Reading a nanobody interface, one step at a time

Target, a DUF3297 domain-containing protein from Variovorax (possibly one domain of it): MTEANPIPPLPDHLSIDPRSPHYLAGVFEHDIGIRFNDKERGDVEEYCISEGWIKVPAGKTLDRKGKPLLIKLKGKVEAFYR
Starting nanobody: QVKLEESGGGLVQAGGSLRLSCAASGRTSSIKNVGWFRQTPGKERELVAAISSYDGNTHYADSVKGRFTISRDNAKSTVYLQMNSLKPEDTAVYYCAALTRGFRYDYWGPGTQVTVSS

Folding the sequences together gives this model.
Amino acid sequence: MTEANPIPPLPDHLSIDPRSPHYLAGVFEHDIGIRFNDKERGDVEEYCISEGWIKVPAGKTLDRKGKPLLIKLKGKVEAFYR
Amino acid sequence: QVKLEESGGGLVQAGGSLRLSCAASGRTSSIKNVGWFRQTPGKERELVAAISSYDGNTHYADSVKGRFTISRDNAKSTVYLQMNSLKPEDTAVYYCAALTRGFRYDYWGPGTQVTVSS
Repeated sequence: MTEANPIPPLPDHLSIDPRSPHYLAGVFEHDIGIRFNDKERGDVEEYCISEGWIKVPAGKTLDRKGKPLLIKLKGKVEAFYR
Repeated sequence: QVKLEESGGGLVQAGGSLRLSCAASGRTSSIKNVGWFRQTPGKERELVAAISSYDGNTHYADSVKGRFTISRDNAKSTVYLQMNSLKPEDTAVYYCAALTRGFRYDYWGPGTQVTVSS
């Protein structure tokens, strides 16, 4: 039997936050690339392709809970497995 | 640049408890969440539990809810998995893994064996 464990399709909306409904551990074992406005970014923590945005840390700035501040950037989003 | 090492595995009778530790060293400030995974021979590795390094949000696989608790001690850069009411089906190699960049668990420990006898 050939290998029968295909890589799951990348979802429209994905987040690394364990409490997010868009957290999907099965894809996180694979090498995922994100292109934003045709340029790869390695700092993306959440994306939504259909709504056209990504969330990324704003440097070392922290929010009121002490987490790195995330900013939402609107634009063209592509997600792919390398 | 991040190193993870599990400890606390061993042999235990069904109904018993174990506590696993995942000690992180190196650039531990880069760790965004830590997950515990397990793998039995011939099966795909599966997520057991995960915890955010920032705010402590947690996620559990359905098979372990109510029995396992993931927790953290940021001062010691250590994540724990308290495993109660252990069943033979929990027998596996348990790995901790850190997500530091992007959408990938990119650092993995070598694993610790947990064996639950009936």

Numbering runs sequentially along each chain, so nanobody positions may differ from standard antibody schemes. All structures and outcomes here come from computation on modelled interfaces, not from experiment, so whether any design really binds is unknown.

The modelled site mixes greasy and charged surface. The target's Leu14, Phe28, Ile32, Ile34 and Tyr47 form a hydrophobic patch, which the nanobody's Phe103 covers. Around it lie charges: the nanobody's Lys32 pairs with the target's Glu45, its Arg45 with Glu29, its Arg104 with Asp31, and its Asp55 with Lys67. The target's Pro18 sits beneath several CDR2 residues. Every mutation below is in the nanobody, and each step is compared with the running best, which at first is the starting design.

Step 1. What happens with p.Ile51His in CDR2, where Ile51 makes only marginal contact with the target's Pro18?
Prediction: the mutation is expected to reduce affinity, and the running best stays. His51 touches Pro18 just as lightly, so the contacts explain little. Perhaps a polar ring suits this spot less well than a greasy side chain.

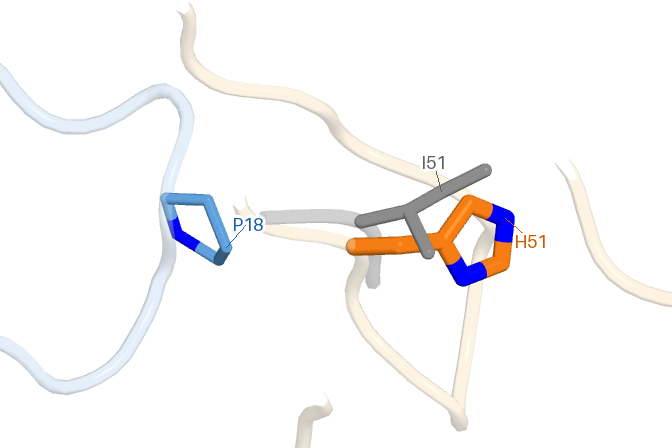
Close-up of p.Ile51His near the target's Pro18, with the old side chain in gray, the new one in orange and the target in blue. Dashes in these pictures mark polar contacts in a single prediction; the description keeps to bonds found in a majority of the models.

Step 2. Can aromatic rings serve at two polar positions, p.Asn57Tyr + p.Arg104Phe? Asn57 (CDR2) hydrogen-bonds to the target's Asp17 and Arg19. Arg104 (CDR3) lies against His30 and Asp31 and forms a salt bridge with Asp31.
Prediction: the modelled interface deteriorates, and the pair is set aside. Tyr57 rests on Pro18 and Arg19 without the hydrogen bonds, while Phe104 still covers His30 and Asp31 but cannot pair with the acid. Lost polar partners probably matter, though the two effects cannot be separated.

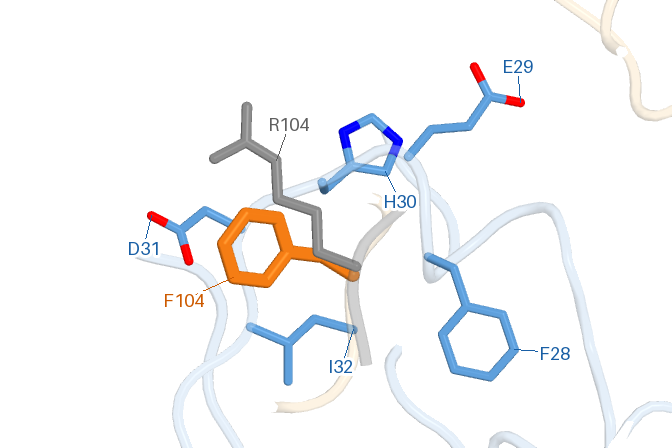
Close-up of p.Arg104Phe beside the target's Phe28, Glu29, His30, Asp31 and Ile32.

Step 3. How does p.Ser52Thr + p.Thr100Ala fare? Ser52 (CDR2) sits against the target's Pro18; Thr100 (CDR3) has no lasting contact with the target.
Prediction: the double mutant ranks far lower and is not kept. The model places neither new side chain reliably, so the contacts give no reason, and neither mutation can be blamed alone.

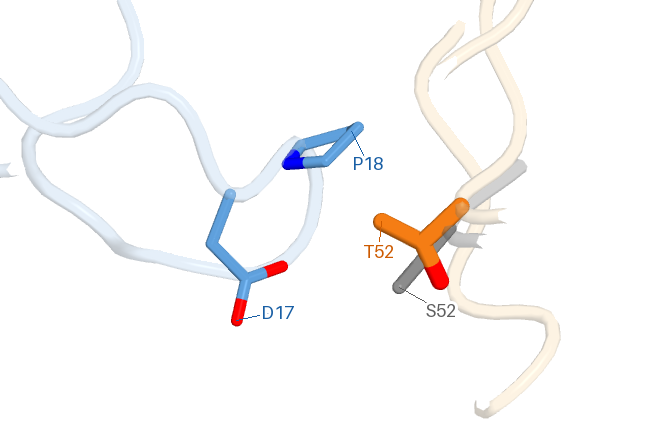
Close-up of p.Ser52Thr with the target's Asp17 and Pro18.

Step 4. Is there room for a larger side chain in p.Ala50Leu? Ala50 (CDR2) lies against the target's Pro18.
Prediction: the mutation is predicted to destabilize the complex strongly, so Ala50 remains. Leu50 has no trustworthy placement. Its extra bulk may be hard to fit, but that is an inference from size alone.

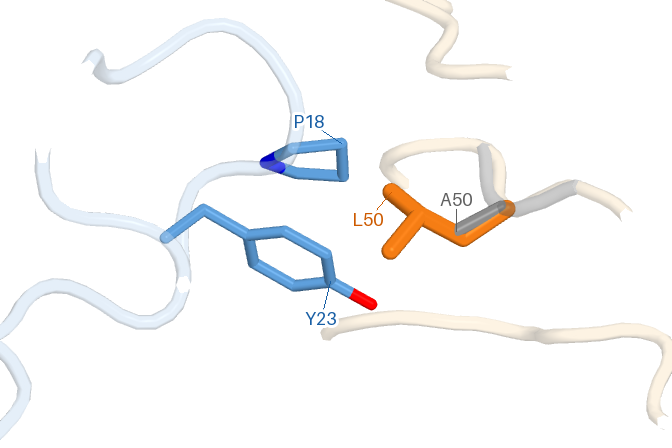
Close-up of p.Ala50Leu, laid onto the earlier design's pose, near the target's Pro18 and Tyr23.

Step 5. What does p.Phe103Leu do in CDR3, where Phe103 covers the target's hydrophobic patch, from Leu14 and Phe28 to Ile32, Ile34 and Tyr47?
Prediction: the mutation is expected to enhance affinity, and it becomes the running best. Leu103 still meets Leu14, Phe28, Ile32, Ile34, Val44, Glu45 and Tyr47, though it gives up Ser15, Ile16 and Glu46. Nearby, the nanobody's Arg101 gains contact with the target's Gly42. A smaller greasy side chain seems to suit this patch.

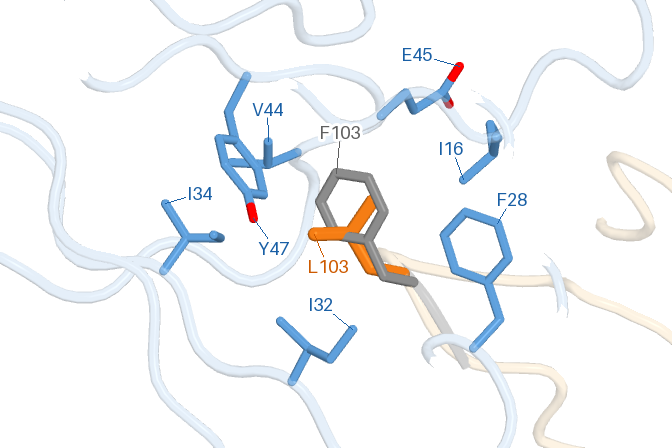
Close-up of p.Phe103Leu among the target's Ile16, Phe28, Ile32, Ile34, Val44, Glu45 and Tyr47.

Step 6. Does a longer amide help in p.Asn33Gln? Asn33 (CDR1) hydrogen-bonds to the backbone of the target's Ile16 and rests on Pro18.
Prediction: binding is predicted to diminish greatly, and Asn33 stays. Gln33 keeps both contacts and even adds a hydrogen bond to Tyr23. However, the nanobody's Lys32 loses Ile16 and its Ala50 loses Pro18. The longer side chain may disturb its neighbors, at a cost the new bond does not repay.

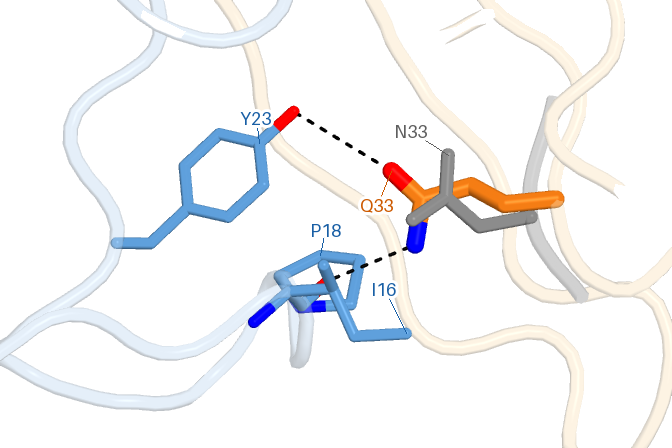
Close-up of p.Asn33Gln with the target's Ile16, Pro18 and Tyr23.

Step 7. What follows from p.Lys32Leu + p.Leu103Thr? Lys32 (CDR1) touches the target's Ile16 and pairs with Glu45, while Leu103 fills the hydrophobic patch.
Prediction: the modelled interface deteriorates badly, and both mutations are dropped. Leu32 keeps Ile16 but has no charge to offer Glu45, and Thr103 reaches only Ile16, Phe28 and Ile32. Losing a salt bridge and greasy surface together plausibly hurts, in unknown shares.

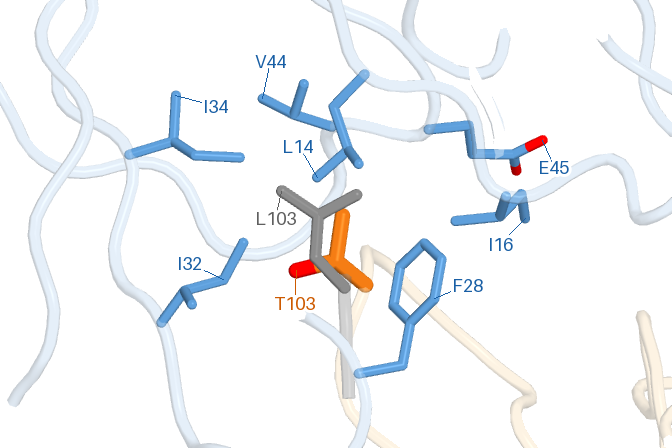
Close-up of p.Leu103Thr with the target's Leu14, Ile16, Phe28, Ile32, Ile34, Val44 and Glu45.

Step 8. Can CDR3 do without two arginines, p.Arg101Ile + p.Arg104Tyr? Arg101 hydrogen-bonds to the backbone of the target's Gly42; Arg104 contacts His30 and pairs with Asp31.
Prediction: this double mutant ranks far lower than the running best, which is unchanged. Ile101 only grazes Gly42, and Tyr104 stays on His30 and Asp31 without the salt bridge. The lost polar contacts are a likely joint cause.

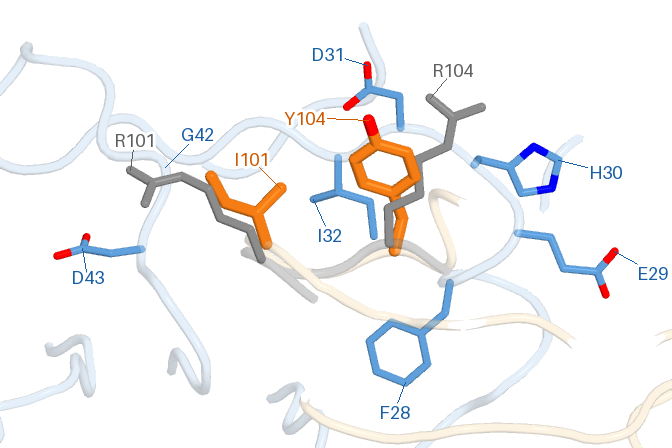
Close-up of p.Arg101Ile + p.Arg104Tyr near the target's Phe28, Glu29, His30, Asp31, Ile32, Gly42 and Asp43.

Step 9. How much rests on the aromatic ring removed by p.Tyr105Ser? Tyr105 (CDR3) hydrogen-bonds to the target's Tyr23, lies on Phe28, and shares a backbone-to-backbone hydrogen bond with Phe28.
Prediction: the complex is predicted to be strongly destabilized, and Tyr105 stays. Ser105 is not placed with confidence. A small polar side chain cannot replace the ring's surface, which probably contributes.

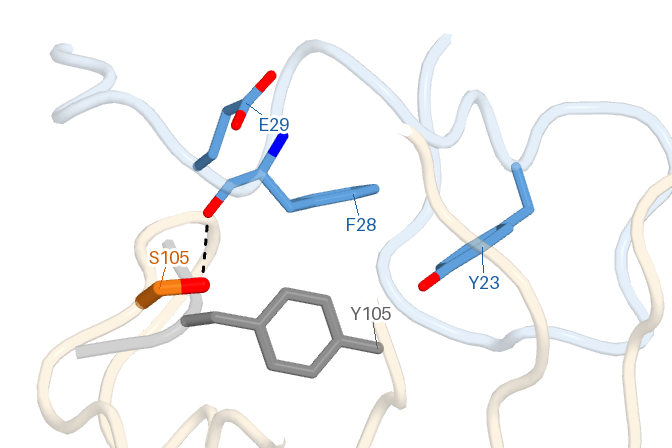
Close-up of p.Tyr105Ser with the target's Tyr23, Phe28 and Glu29.

Step 10. Does p.Thr28Ile matter, given that Thr28 (CDR1) has no steady contact with the target?
Prediction: affinity is expected to stay about the same, and the running best is kept. Ile28 finds no steady contact either, which fits a position away from the interface.

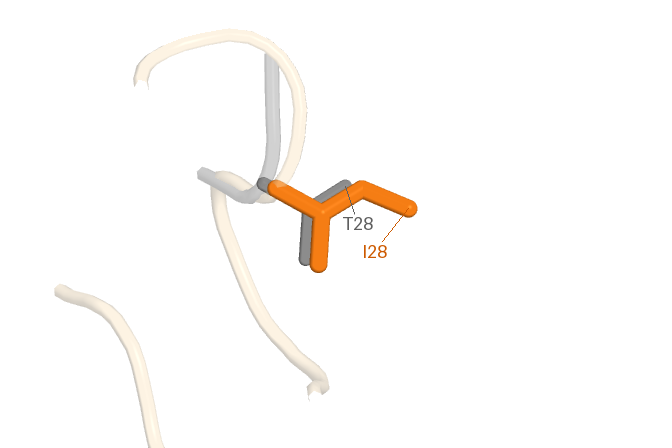
Close-up of p.Thr28Ile, with no target residue near enough to be drawn.

Step 11. What if CDR2 loses its amide through p.Asn57Ile? Asn57 hydrogen-bonds to the target's Asp17 and lies against Arg19.
Prediction: the mutation is predicted to diminish binding severely, so it is rejected. Ile57 still touches Arg19 but cannot hydrogen-bond to Asp17, and the nanobody's Arg104 loses its salt bridge with Asp31. A greasy side chain appears ill suited between two charged target residues.

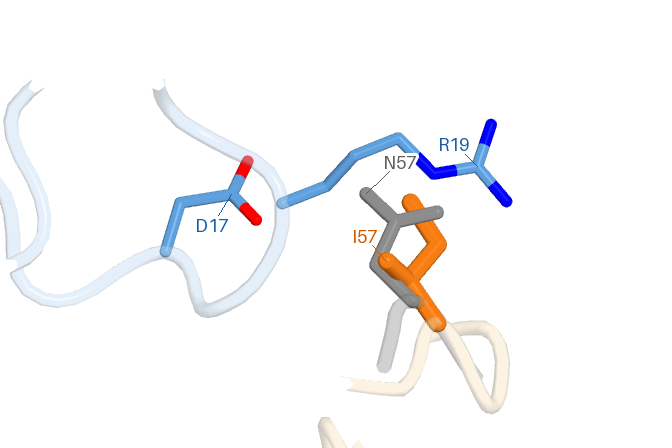
Close-up of p.Asn57Ile with the target's Asp17 and Arg19.

Step 12. Do amides work at both places in p.Asn57Gln + p.Leu103Asn? Asn57 has the contacts just described, and Leu103 covers the hydrophobic patch.
Prediction: the modelled interface is much worse, and neither mutation is carried forward. Neither new side chain has a dependable position. Polar Asn103 is a poor chemical match for greasy surface, but the share due to Gln57 is unknown.

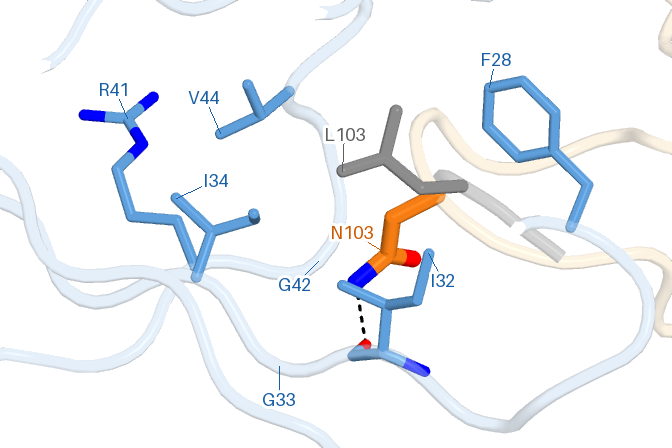
Close-up of p.Leu103Asn near the target's Phe28, Ile32, Gly33, Ile34, Arg41, Gly42 and Val44.

Step 13. What does a long, positive side chain do in p.Ser52Arg, where Ser52 touches the target's Pro18?
Prediction: the mutant ranks higher and becomes the running best. Arg52 keeps Pro18 and adds a salt bridge with the target's Asp17, a natural match of opposite charges. This comes even though the nanobody's Asn33 and Ala50 lose contact with Pro18, and its Lys32 with Ile16.

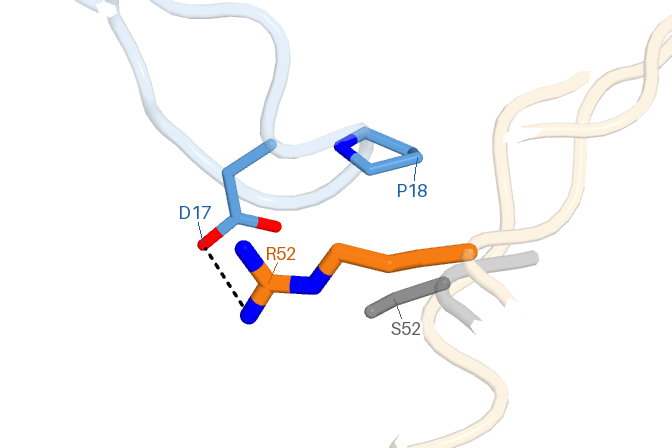
Close-up of p.Ser52Arg with the target's Asp17 and Pro18.

Step 14. Is lysine as good as arginine in p.Arg52Lys + p.Arg104Lys? Arg52 pairs with the target's Asp17 and touches Pro18; Arg104 lies on His30 and Asp31.
Prediction: the pair is expected to reduce affinity, and both arginines stay. Lys52 keeps the salt bridge and Pro18, and Lys32, Asn33 and Ala50 regain lost contacts. Lys104 reaches only His30, so its lost contact with Asp31 may contribute, but the contacts do not settle the matter.

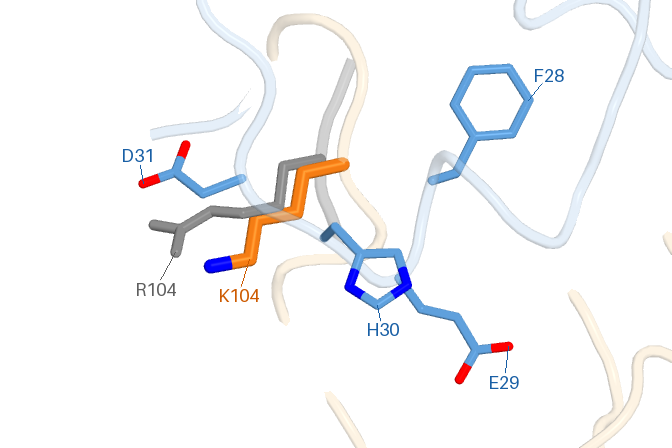
Close-up of p.Arg104Lys with the target's Phe28, Glu29, His30 and Asp31.

Step 15. Can shorter, uncharged side chains serve in p.Arg52Thr + p.Arg104Asn, given the same starting contacts?
Prediction: the modelled interface improves, and the pair joins the running best. Thr52 keeps Pro18 but gives up the salt bridge with Asp17. Asn104 touches Asp31 and Ile32 and hydrogen-bonds to the backbone of Ile32. The nanobody's Arg45 and the backbone of its Leu47 also gain hydrogen bonds to the target's Glu29. These new polar contacts may outweigh the lost charge pair, though the two mutations are not tested apart.

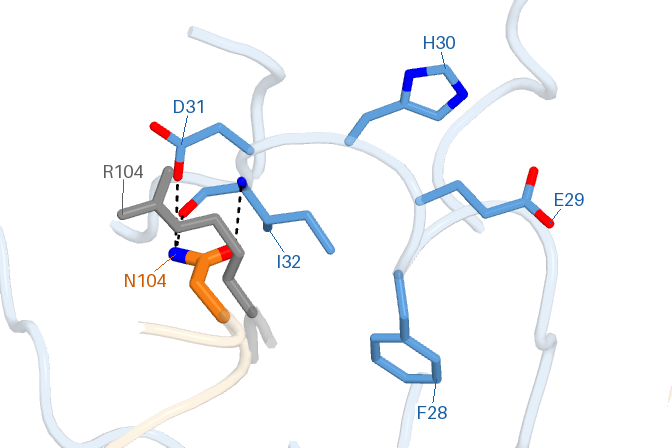
Close-up of p.Arg104Asn with the target's Phe28, Glu29, His30, Asp31 and Ile32.

Step 16. What becomes of p.Asn33His + p.Tyr105Ile, now that Asn33 has only slight contact with the target's Ile16, and Tyr105 with Phe28?
Prediction: the double mutant is predicted to bind far less well, and the running best stands. Neither new side chain is confidently placed, and the old contacts were slight, so the contacts do not explain so large a loss.

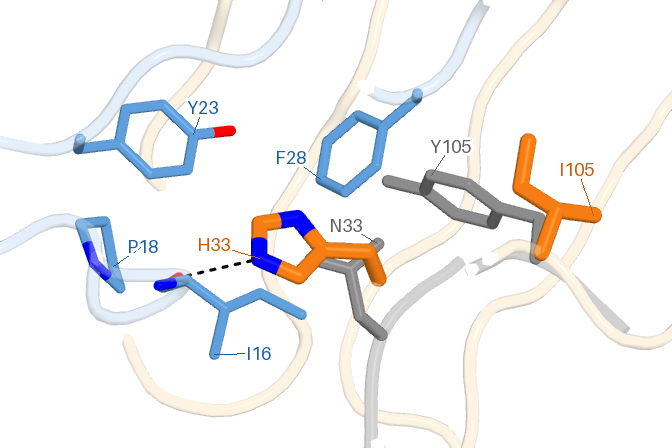
Close-up of p.Asn33His + p.Tyr105Ile near the target's Ile16, Pro18, Tyr23 and Phe28.

The overall best is therefore the design from step 15, which carries p.Ser52Thr + p.Phe103Leu + p.Arg104Asn and is predicted to rank far above the start.
Final nanobody: QVKLEESGGGLVQAGGSLRLSCAASGRTSSIKNVGWFRQTPGKERELVAAITSYDGNTHYADSVKGRFTISRDNAKSTVYLQMNSLKPEDTAVYYCAALTRGLNYDYWGPGTQVTVSS

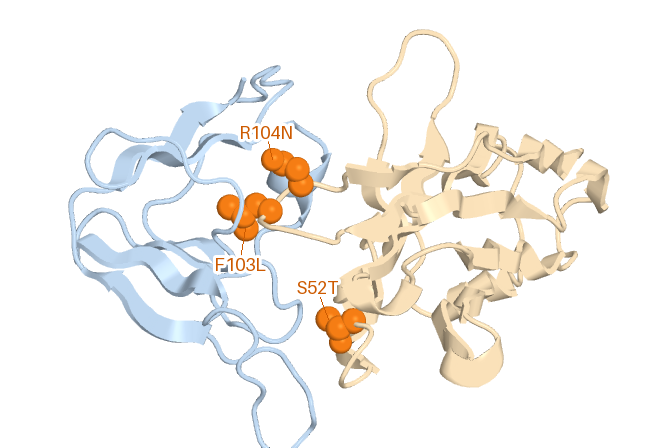
The whole final complex, with the target in pale blue, the nanobody in pale orange and the side chains that differ from the start as orange spheres.

What does this target want from a binder? The predictions favor a compact greasy side chain at nanobody position 103, over the target's hydrophobic patch: leucine ranks above phenylalanine, while threonine and asparagine appear only in double mutants that fare badly. At 104, asparagine does best, but always alongside threonine at 52; phenylalanine, tyrosine and lysine come in losing pairs.

Position 52 is more forgiving. Arginine beats serine on its own, yet threonine serves in the best design without a charge. Its poor showing beside p.Thr100Ala leaves alanine at 100 under suspicion, not convicted.

Asparagine is favored at 57, near Asp17 and Arg19, and at 33, where even the similar glutamine ranks far lower. Alanine at 50 and tyrosine at 105 are also best left alone, and isoleucine at 51 is preferred to histidine. Lys32, facing Glu45, and Arg101, by Gly42 and Asp43, look worth keeping, though each is tested only in a pair. The contacts of Tyr54 and Asp55 with Lys67, and of His59 with Pro18, persist in the final model but are never tested by mutation.

Things to avoid, then, are polar side chains over the greasy patch, greasy ones at 57, and added bulk at 50. Position 28, away from the interface, offers little to gain.